Biochemist: The target is a bacterial DUF1801 domain-containing protein: MLELRELIFQTASAVEGAGEIQETLKWGEPAYLTTKTRAGTTVRIGWKANAPERYAMYFHCQTNLIDTFRTLFPDDLRFEGNRAIVFDVGESIPREALSRCVAAALTYHLRKRKGKKPKPRTSR

The starting nanobody, numbered sequentially along its chain, is: QVQLQESGGGLVQAGGSLRLSCAASGNISSFFLVGWYRQAPGKERELVAGIFYFGGAGYADSVKGRFTISRDNAKNTVYLQMNSLKPEDTAVYYCAVIEESPGRDIRLTLYWGQGTQVTVSS

Co-folded model of the target and the binder:
């Protein structure tokens, strides 16, 4: 079963506003786009050429998503630079944490367009 | 358990070509990645080329434009066409697959073939 692929499609179907996902190739690697809704940014799966047992899910480097994910999931996921969640062969990949990262990417522009509600004035 | 068998290696002059084949015991369209690694004497094993489950191919920078990976799903076979071979391409070439395990968490498992020797003479 193609578990990472299914995770992306299941996440897209569960979040409001992402809509239909287009699966395509970018530089020979699987890429997932919200072409119809333009609700999100591209999620891509690829390998690390100089690390033969390491693979990655890539996010657009200008979205600050990786910095956000690093803050939210410091013990669940591993990150590289400003664009990658990295996986090693043999490692456990947490479905819930990864699904939340994919959801954020697939709704990125939608969430920015709707704006943010002002946060309550709390010390949290 | 996935079994992989490579063939097609041998001795070739620099500038020549070889085609490697890898027969798999499983359904190769269900793997996260099917591909080729190589290991030269005294060096670590490195990824050369792979095909993701969607059919997209990727290549190490050292072989881009010279090597082409392909697969035949009906025959459960992966191929590596190696053109413009260089002495630096001399290595044991291993077929490999990466399988994804279901469950609460996802796990990637790598299975290897036994390897086939490619020797490129100058």
């Amino acid at each position: 079963m193609l578990e990472l692929r299914e995770l992306i499609f299941q996440t897209a179907s569960a979040v409001e506003g992402a809509g239909e996902i287009q699966e395509t190739l970018k530089w020979g690697e699987p890429a997932y786009l919200t072409t119809k809704t333009r609700a999100g940014t591209t999620v891509r799966i690829g390998w690390k050429a100089n690390a033969p047992e390491r693979y990655a899910m890539y996010f657009h480097c200008q979205t600050n998503l990786i910095d956000t994910f690093r803050t939210l999931f410091p013990d669940d996921l591993r990150f590289e630079g400003n664009r990658a969640i990295v996986f090693d062969v043999g490692e456990s990949i947490p479905r819930e944490a990864l699904s939340r990262c994919v959801a954020a990417a697939l709704t990125y522009h939608l969430r920015k367009r709707k704006g943010k509600k002002p946060k309550p004035r709390t010390s949290r | 358990q996935v079994q992989l068998q490579e063939s097609g290696g041998g001795l070739v002059q620099a500038g020549g070509s070889l085609r490697l084949s890898c027969a798999a015991s499983g359904n190769i369209s269900s793997f996260f990645l099917v591909g080729w690694y190589r290991q030269a004497p005294g060096k670590e094993r490195e990824l050369v080329a792979g095909i993701f489950y969607f059919g997209g191919a990727g290549y190490a920078d050292s072989v881009k434009g010279r090597f082409t990976i392909s697969r035949d799903n009906a025959k459960n076979t992966v191929y590596l066409q190696m053109n413009s071979l260089k002495p630096e391409d001399t290595a044991v070439y291993y077929c490999a697959v990466i399988e994804e395990s279901p469950g609460r968490d996802i796990r990637l498992t790598l299975y290897w073939g036994q390897g086939t020797q490619v020797t490129v003479s100058s």

How does it sit?

Structural biologist: Its CDR1 and CDR2 cover target residues Leu4, Pro30, Trp47 and Tyr55, while CDR3 makes backbone hydrogen bonds with target Gly90 and Ile93. All structures and outcomes here are computed, not measured, and real binding may differ.

Biochemist: The first step combines p.Phe32Asn, p.Phe54Trp and p.Thr109Ser. Phe32 rests on target Leu4, Ile45 and Tyr55, Phe54 lies along target Glu23 to Leu25, and Thr109 grazes target Val89. Is predicted binding gained or reduced?

Structural biologist: Greatly reduced, in the prediction, with no reliable pose. Asparagine may be too polar for that hydrophobic patch.

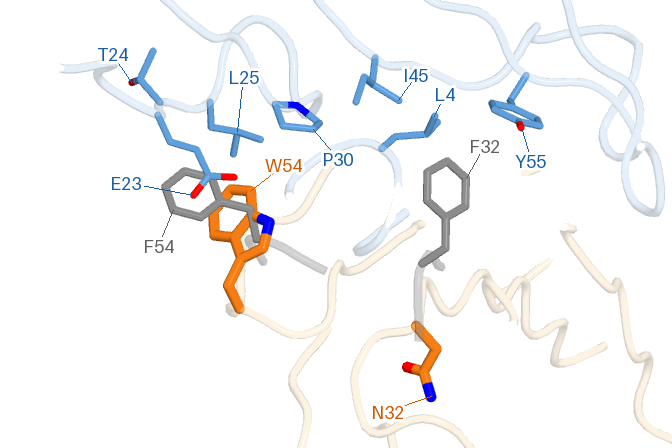
p.Phe54Trp and p.Phe32Asn near target Leu25 and Leu4, with old side chains gray, new ones orange and target residues blue. Throughout, dashed lines are the polar contacts of just the one model drawn; the text goes by what most predictions agree on, which may be fewer bonds.

Biochemist: Take p.Leu33Asp, p.Phe52Tyr and p.Ala57His. Leu33 and Phe52 contact target Trp47, and Ala57 brushes target Trp27 and Gly28. Would this variant be preferred over the running best?

Structural biologist: No, the running best is predicted to bind far better. The variant's placement is uncertain; a carboxylate against tryptophan could be costly.

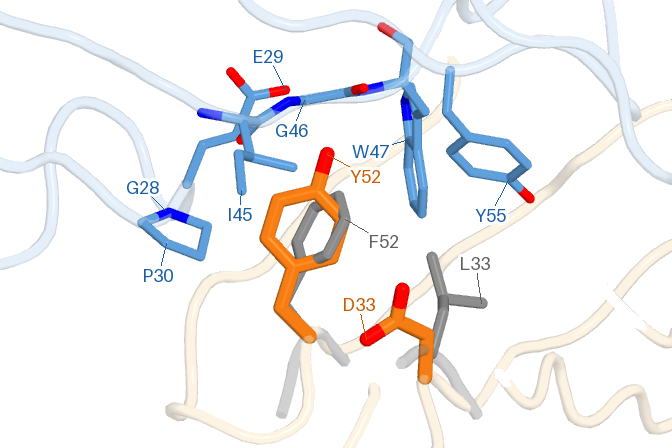
p.Phe52Tyr and p.Leu33Asp, overlaid on the earlier pose, near target Pro30 and Trp47.

Biochemist: Is modelled binding impaired by p.Ser30Ile, p.Leu33Val and p.Tyr59Phe? Ser30 skims target Met1 and Leu2, while Tyr59 sits just beside target Trp47, Leu33's partner.

Structural biologist: Yes, severely in the model, which cannot place it confidently. Valine may lack leucine's reach.

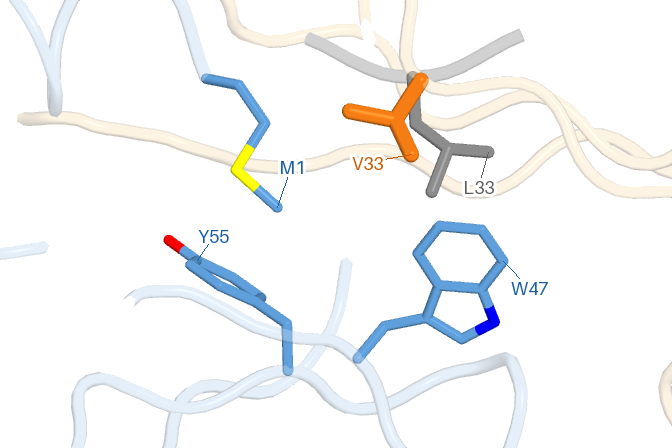
p.Leu33Val near target Trp47 and Tyr55.

Biochemist: Is it predicted weaker or stronger with p.Phe32Trp, p.Ala57Gly and p.Leu108Tyr? Alongside Phe32's hydrophobic patch and Ala57's light contact, this involves Leu108, which leans on target Val89.

Structural biologist: Much weaker, computationally, without a dependable pose. Either larger ring might crowd the interface.

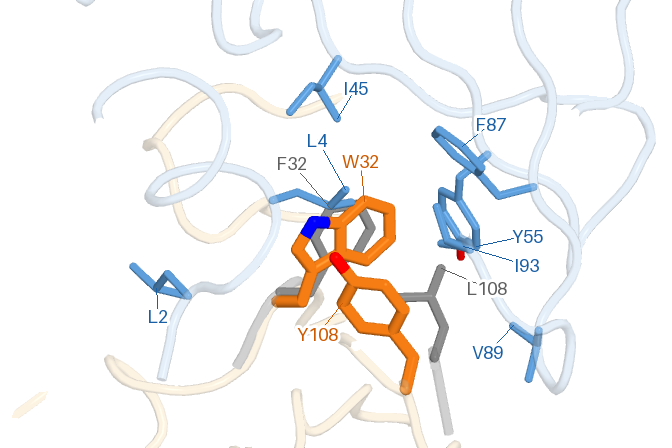
p.Leu108Tyr and p.Phe32Trp, overlaid on the earlier pose, near target Val89 and Leu4.

Biochemist: Gly50 and Tyr59 only graze target Trp47, as Ser101 does target Glu3 and Arg95. Do p.Gly50Asn, p.Tyr59Phe and p.Ser101Thr represent an improvement?

Structural biologist: No, a large predicted regression, with no clear pose. Such faint contacts don't explain it.

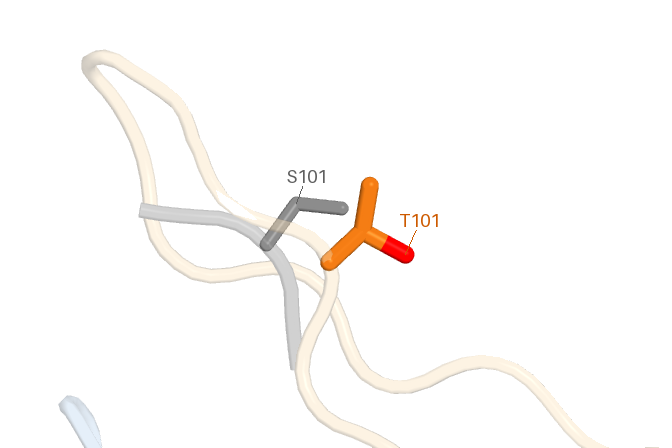
p.Ser101Thr, with no target residue close enough to draw.

Biochemist: Now p.Phe32Trp comes with p.Tyr59Lys and p.Asp105Ile. Asp105 lies against target Ser92 to Pro94. Is this predicted to bind more tightly than the running best?

Structural biologist: No, expected binding is far weaker and the pose unresolved. Tryptophan at 32 is again a suspect, though never tested alone.

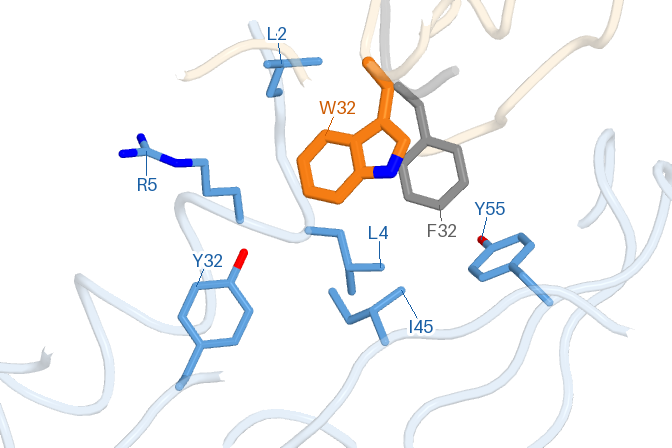
p.Phe32Trp near target Leu4, Ile45 and Tyr55.

Biochemist: Is computed binding gained or reduced with p.Phe32Thr, p.Gly58Leu and p.Leu108Tyr? Phe32 and Leu108 make hydrophobic contacts, whereas Gly58 hardly reaches target Trp47.

Structural biologist: Sharply reduced, by prediction, with no trustworthy placement. Threonine probably covers too little of Phe32's patch.

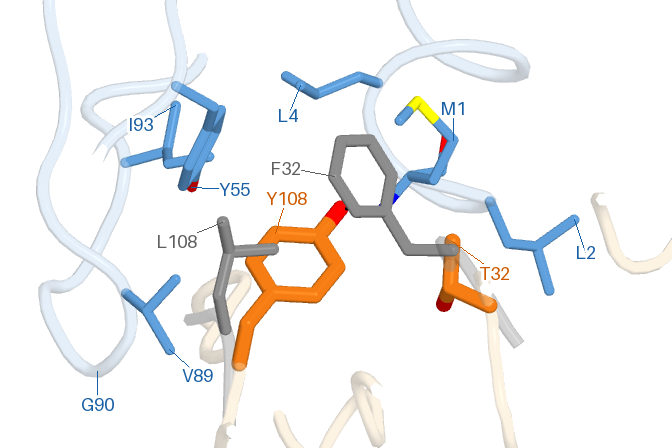
p.Leu108Tyr and p.Phe32Thr near target Val89 and Leu4.

Biochemist: Would p.Phe32Thr with p.Leu33Ser and p.Pro102Leu be preferred? The first two replace neighboring hydrophobic contacts; Pro102 brushes target Glu3 and Arg95.

Structural biologist: No, the model strongly prefers the running best and finds no settled pose. Shrinking both CDR1 residues plausibly removes too much packing.

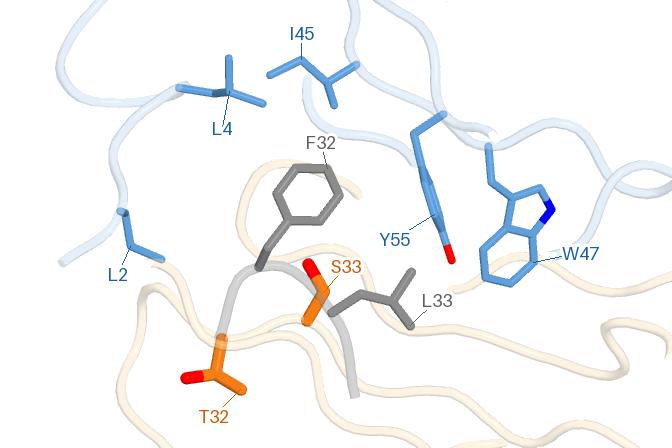
p.Phe32Thr and p.Leu33Ser, overlaid on the earlier pose, near target Leu4 and Trp47.

Biochemist: Tyr53 hydrogen-bonds to target Tyr32, Glu100 to the backbone of target Glu3 and Leu4, and Leu108 to that of target Gly90. Is expected binding impaired by p.Tyr53Glu, p.Glu100Gly and p.Leu108Arg?

Structural biologist: Yes, heavily in the prediction, and the pose is doubtful. Glycine has no side chain for Glu100's bonds, and arginine brings charge to a hydrophobic spot.

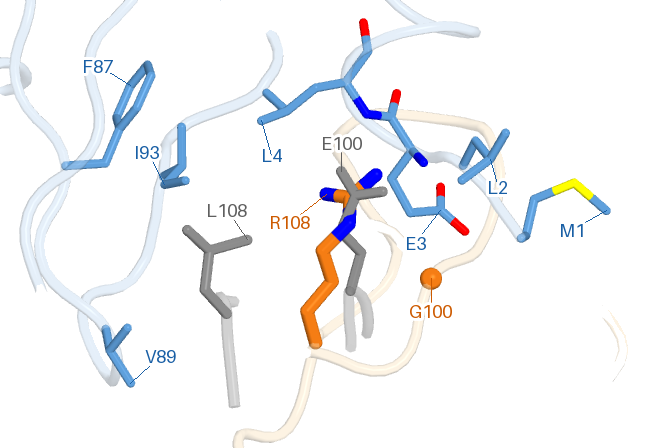
p.Leu108Arg and p.Glu100Gly, overlaid on the earlier pose, near target Val89 and Glu3.

Biochemist: Weaker or stronger in the model with p.Leu33Tyr, p.Gly58Val and p.Leu108Met? The first two sites face target Trp47, the third target Val89.

Structural biologist: Predicted weaker, though less drastically, and still without a secure pose. The mutations keep or add hydrophobic surface, so shape may be the problem.

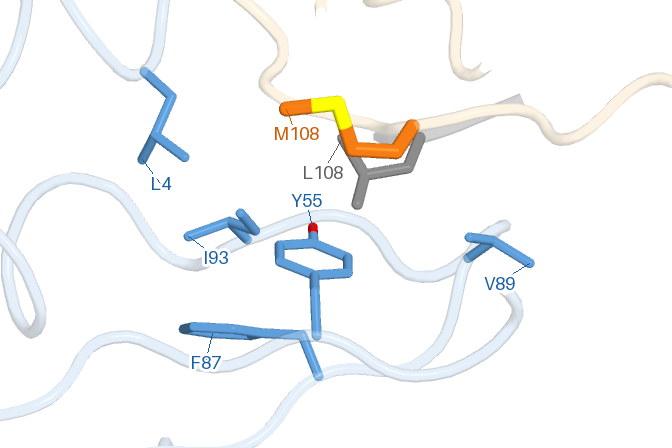
p.Leu108Met near target Val89 and Ile93.

Biochemist: Are p.Val34Met, p.Phe54Asn and p.Arg104Pro an improvement? Val34 has no steady target contact, Phe54 covers target Glu23 to Leu25, and Arg104 skims target Arg95.

Structural biologist: No, modelled binding is about the same, so the starting design stays. Asn54 only brushes that strand and Phe32 leaves target Leu4, but Tyr53 gains a hydrogen bond to target Glu23, perhaps compensating. A ring at 54 seems dispensable.

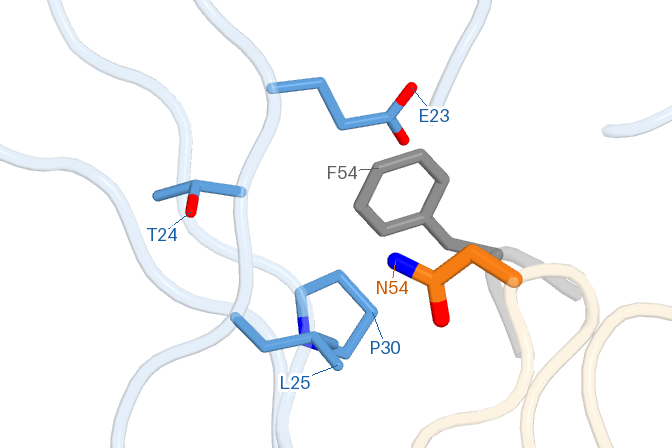
p.Phe54Asn beside target Glu23, Thr24, Leu25 and Pro30.

Biochemist: Is p.Pro102Ser with p.Asp105Ser and p.Ile106Leu expected to bind more tightly? Pro102 is peripheral, Asp105 meets target Pro94, and Ile106 nestles among target Glu3, Leu4, Ile93 and Arg95.

Structural biologist: No, computed binding is far weaker, with no convincing pose. That niche may need isoleucine's particular branching, though the other mutations could contribute.

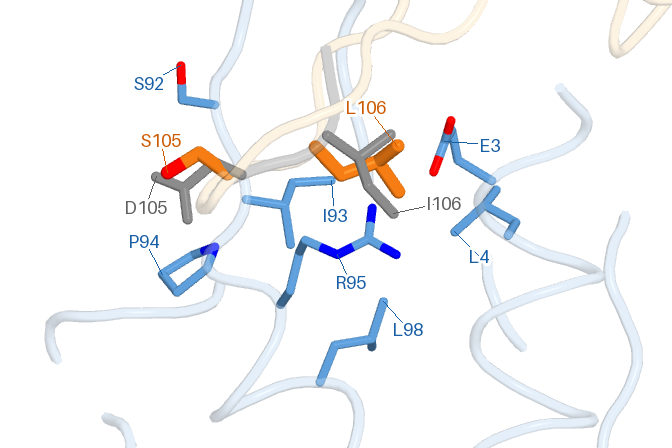
p.Ile106Leu and p.Asp105Ser near target Leu4, Ile93 and Pro94.

Biochemist: Is predicted binding gained or reduced with p.Ala57Leu, p.Ile98Val and p.Leu110Phe? Ala57 grazes target Gly28, Ile98 contacts target Tyr55, and Leu110 meets target Glu53 and Val89.

Structural biologist: Greatly reduced in the model, with the placement uncertain. Valine might leave a gap while the larger residues crowd their surroundings.

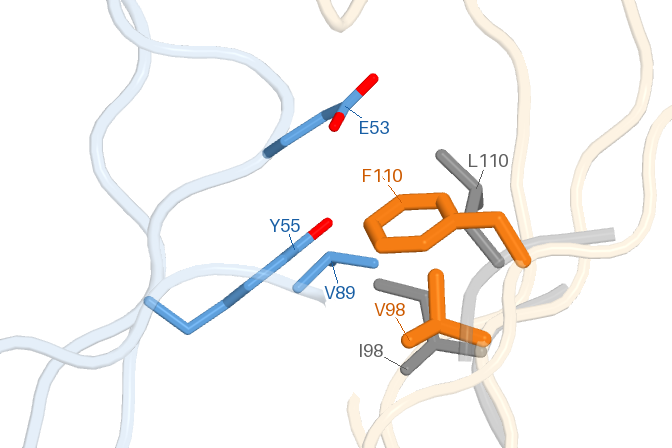
p.Leu110Phe and p.Ile98Val, overlaid on the earlier pose, near target Glu53, Tyr55 and Val89.

Biochemist: Would p.Tyr53Trp, p.Gly103Asp and p.Asp105Asn be preferred? Tyr53 bonds to target Tyr32, Gly103's backbone to target Arg95, and Asp105 lies on target Pro94.

Structural biologist: No, the running best is expected to bind far better, and no firm pose emerges. Tryptophan lacks tyrosine's hydroxyl, and the loop may need glycine's flexibility.

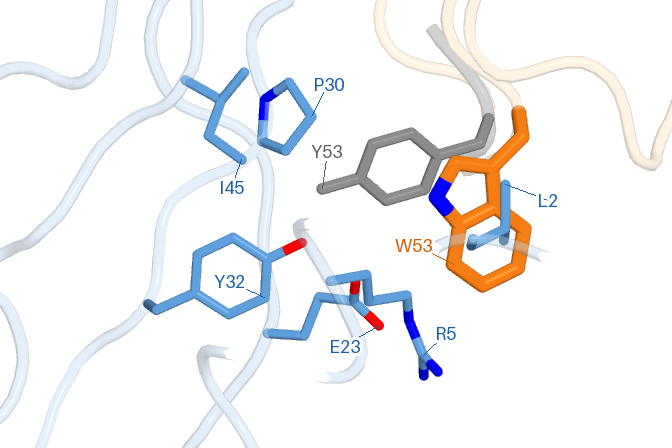
p.Tyr53Trp, overlaid on the earlier pose, near target Arg5, Pro30 and Tyr32.

Biochemist: Is modelled binding impaired by p.Leu33Lys, p.Gly58Asn and p.Pro102Ser? Leu33 rests on target Trp47, Gly58 grazes it, and Pro102 brushes target Glu3 and Arg95.

Structural biologist: Not at all; predicted binding is enhanced, and this becomes the running best. Lys33 keeps the Trp47 contact, Asn58 hydrogen-bonds to target Gly28's backbone, and Ser102 makes no steady contact. Lysine's long, flexible chain may suit the ring in a way aspartate, valine, serine and tyrosine don't, but no mutation can be credited alone.

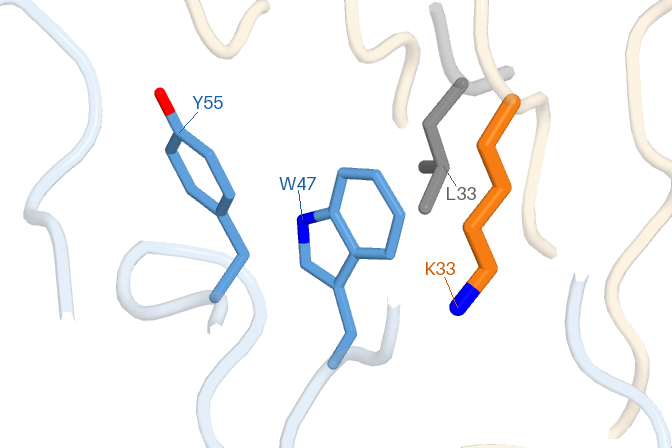
p.Leu33Lys beside target Trp47 and Tyr55.

Biochemist: On that background, Ile98 contacts target Trp47, Arg107 hydrogen-bonds to target Gly90, and Leu110 meets target Pro52, Glu53 and Val89. Is it computed to be weaker or stronger with p.Ile98Leu, p.Arg107Tyr and p.Leu110Val?

Structural biologist: Much weaker, by prediction. Leu98 reaches target Trp47 and Tyr55, but Tyr107 keeps only target Ser92 and Val110 only Val89. The looser CDR3 grip probably outweighs the gain.

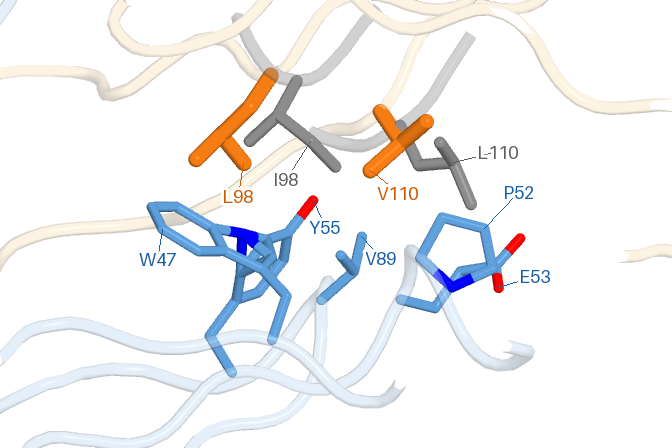
p.Leu110Val and p.Ile98Leu near target Trp47, Tyr55 and Val89.

Biochemist: Are p.Ala57Leu, p.Arg107Ser and p.Leu108Gln an improvement? Ala57 now grazes target Leu25, Arg107 spans target Gly90 to Ser92, and Leu108 contacts target Trp47 and Tyr55.

Structural biologist: No, a large modelled regression, without a reliable pose. Serine may be too short, and glutamine too polar.

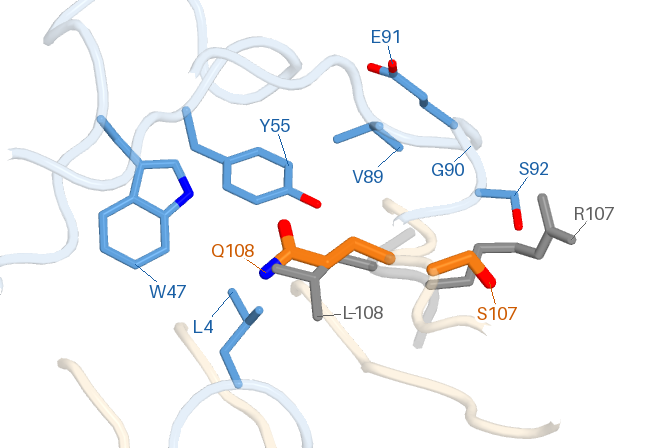
p.Leu108Gln and p.Arg107Ser near target Tyr55, Gly90 and Glu91.

Biochemist: Is p.Phe54Leu with p.Arg104Pro and p.Arg107Lys predicted to bind more tightly than the running best? Phe54 covers target Glu23 to Leu25 and Pro30, Arg104's backbone bonds to target Arg95, and Arg107 bonds to target Gly90.

Structural biologist: Yes, it is predicted to bind more tightly and is carried forward. Leu54 keeps phenylalanine's partners, Pro104 only skims Arg95, and Lys107 lies on target Gly90 and Glu91. Both arginines' hydrogen bonds go, but Phe32 and Lys33 gain contact with target Tyr55. Better packing may be responsible, though the mutations can't be separated.

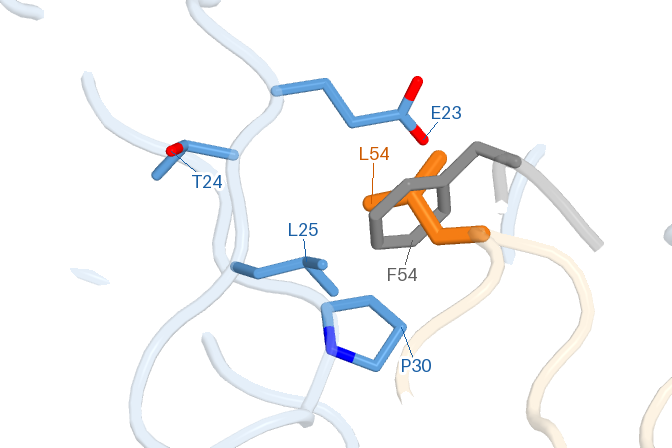
p.Phe54Leu beside target Glu23, Thr24, Leu25 and Pro30.

Biochemist: Which design is best overall?

Structural biologist: That one, carrying p.Leu33Lys, p.Phe54Leu, p.Gly58Asn, p.Pro102Ser, p.Arg104Pro and p.Arg107Lys. It is predicted to bind far better than the start, with moderate confidence in the interface. Here Lys33 also hydrogen-bonds to target Tyr55, and Asn58 rests on target Trp47 instead of bonding to Gly28.

Its sequence is: QVQLQESGGGLVQAGGSLRLSCAASGNISSFFKVGWYRQAPGKERELVAGIFYLGGANYADSVKGRFTISRDNAKNTVYLQMNSLKPEDTAVYYCAVIEESSGPDIKLTLYWGQGTQVTVSS

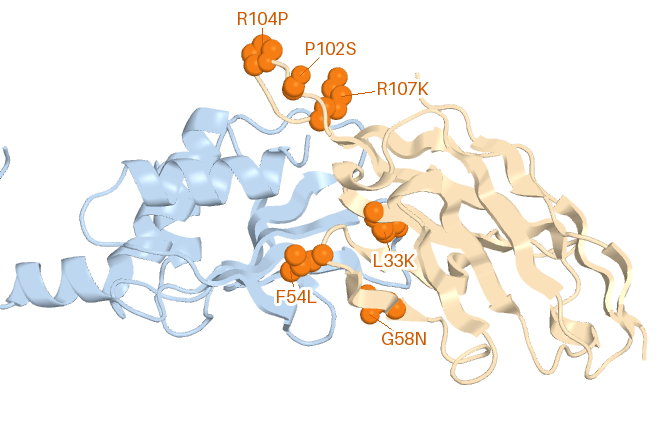
The final complex, target pale blue and nanobody pale orange, with side chains that differ from the start as orange spheres.

Biochemist: So what does this target want?

Structural biologist: The predictions favor hydrophobic cover for target Leu4, Pro30, Trp47, Tyr55 and Val89, supplied by the nanobody's Phe32, Phe52, Ile98, Ile106, Leu108 and Leu110. They favor keeping the hydrogen bonds of Tyr53, Glu100 and the CDR3 backbone. The best design adds long, positive lysines at 33 and 107, a medium hydrophobe at 54 and a small amide at 58.

They argue against replacing Phe32 or Leu108, or putting short side chains at 33 or 107. Since every step combines mutations, these preferences remain inferences.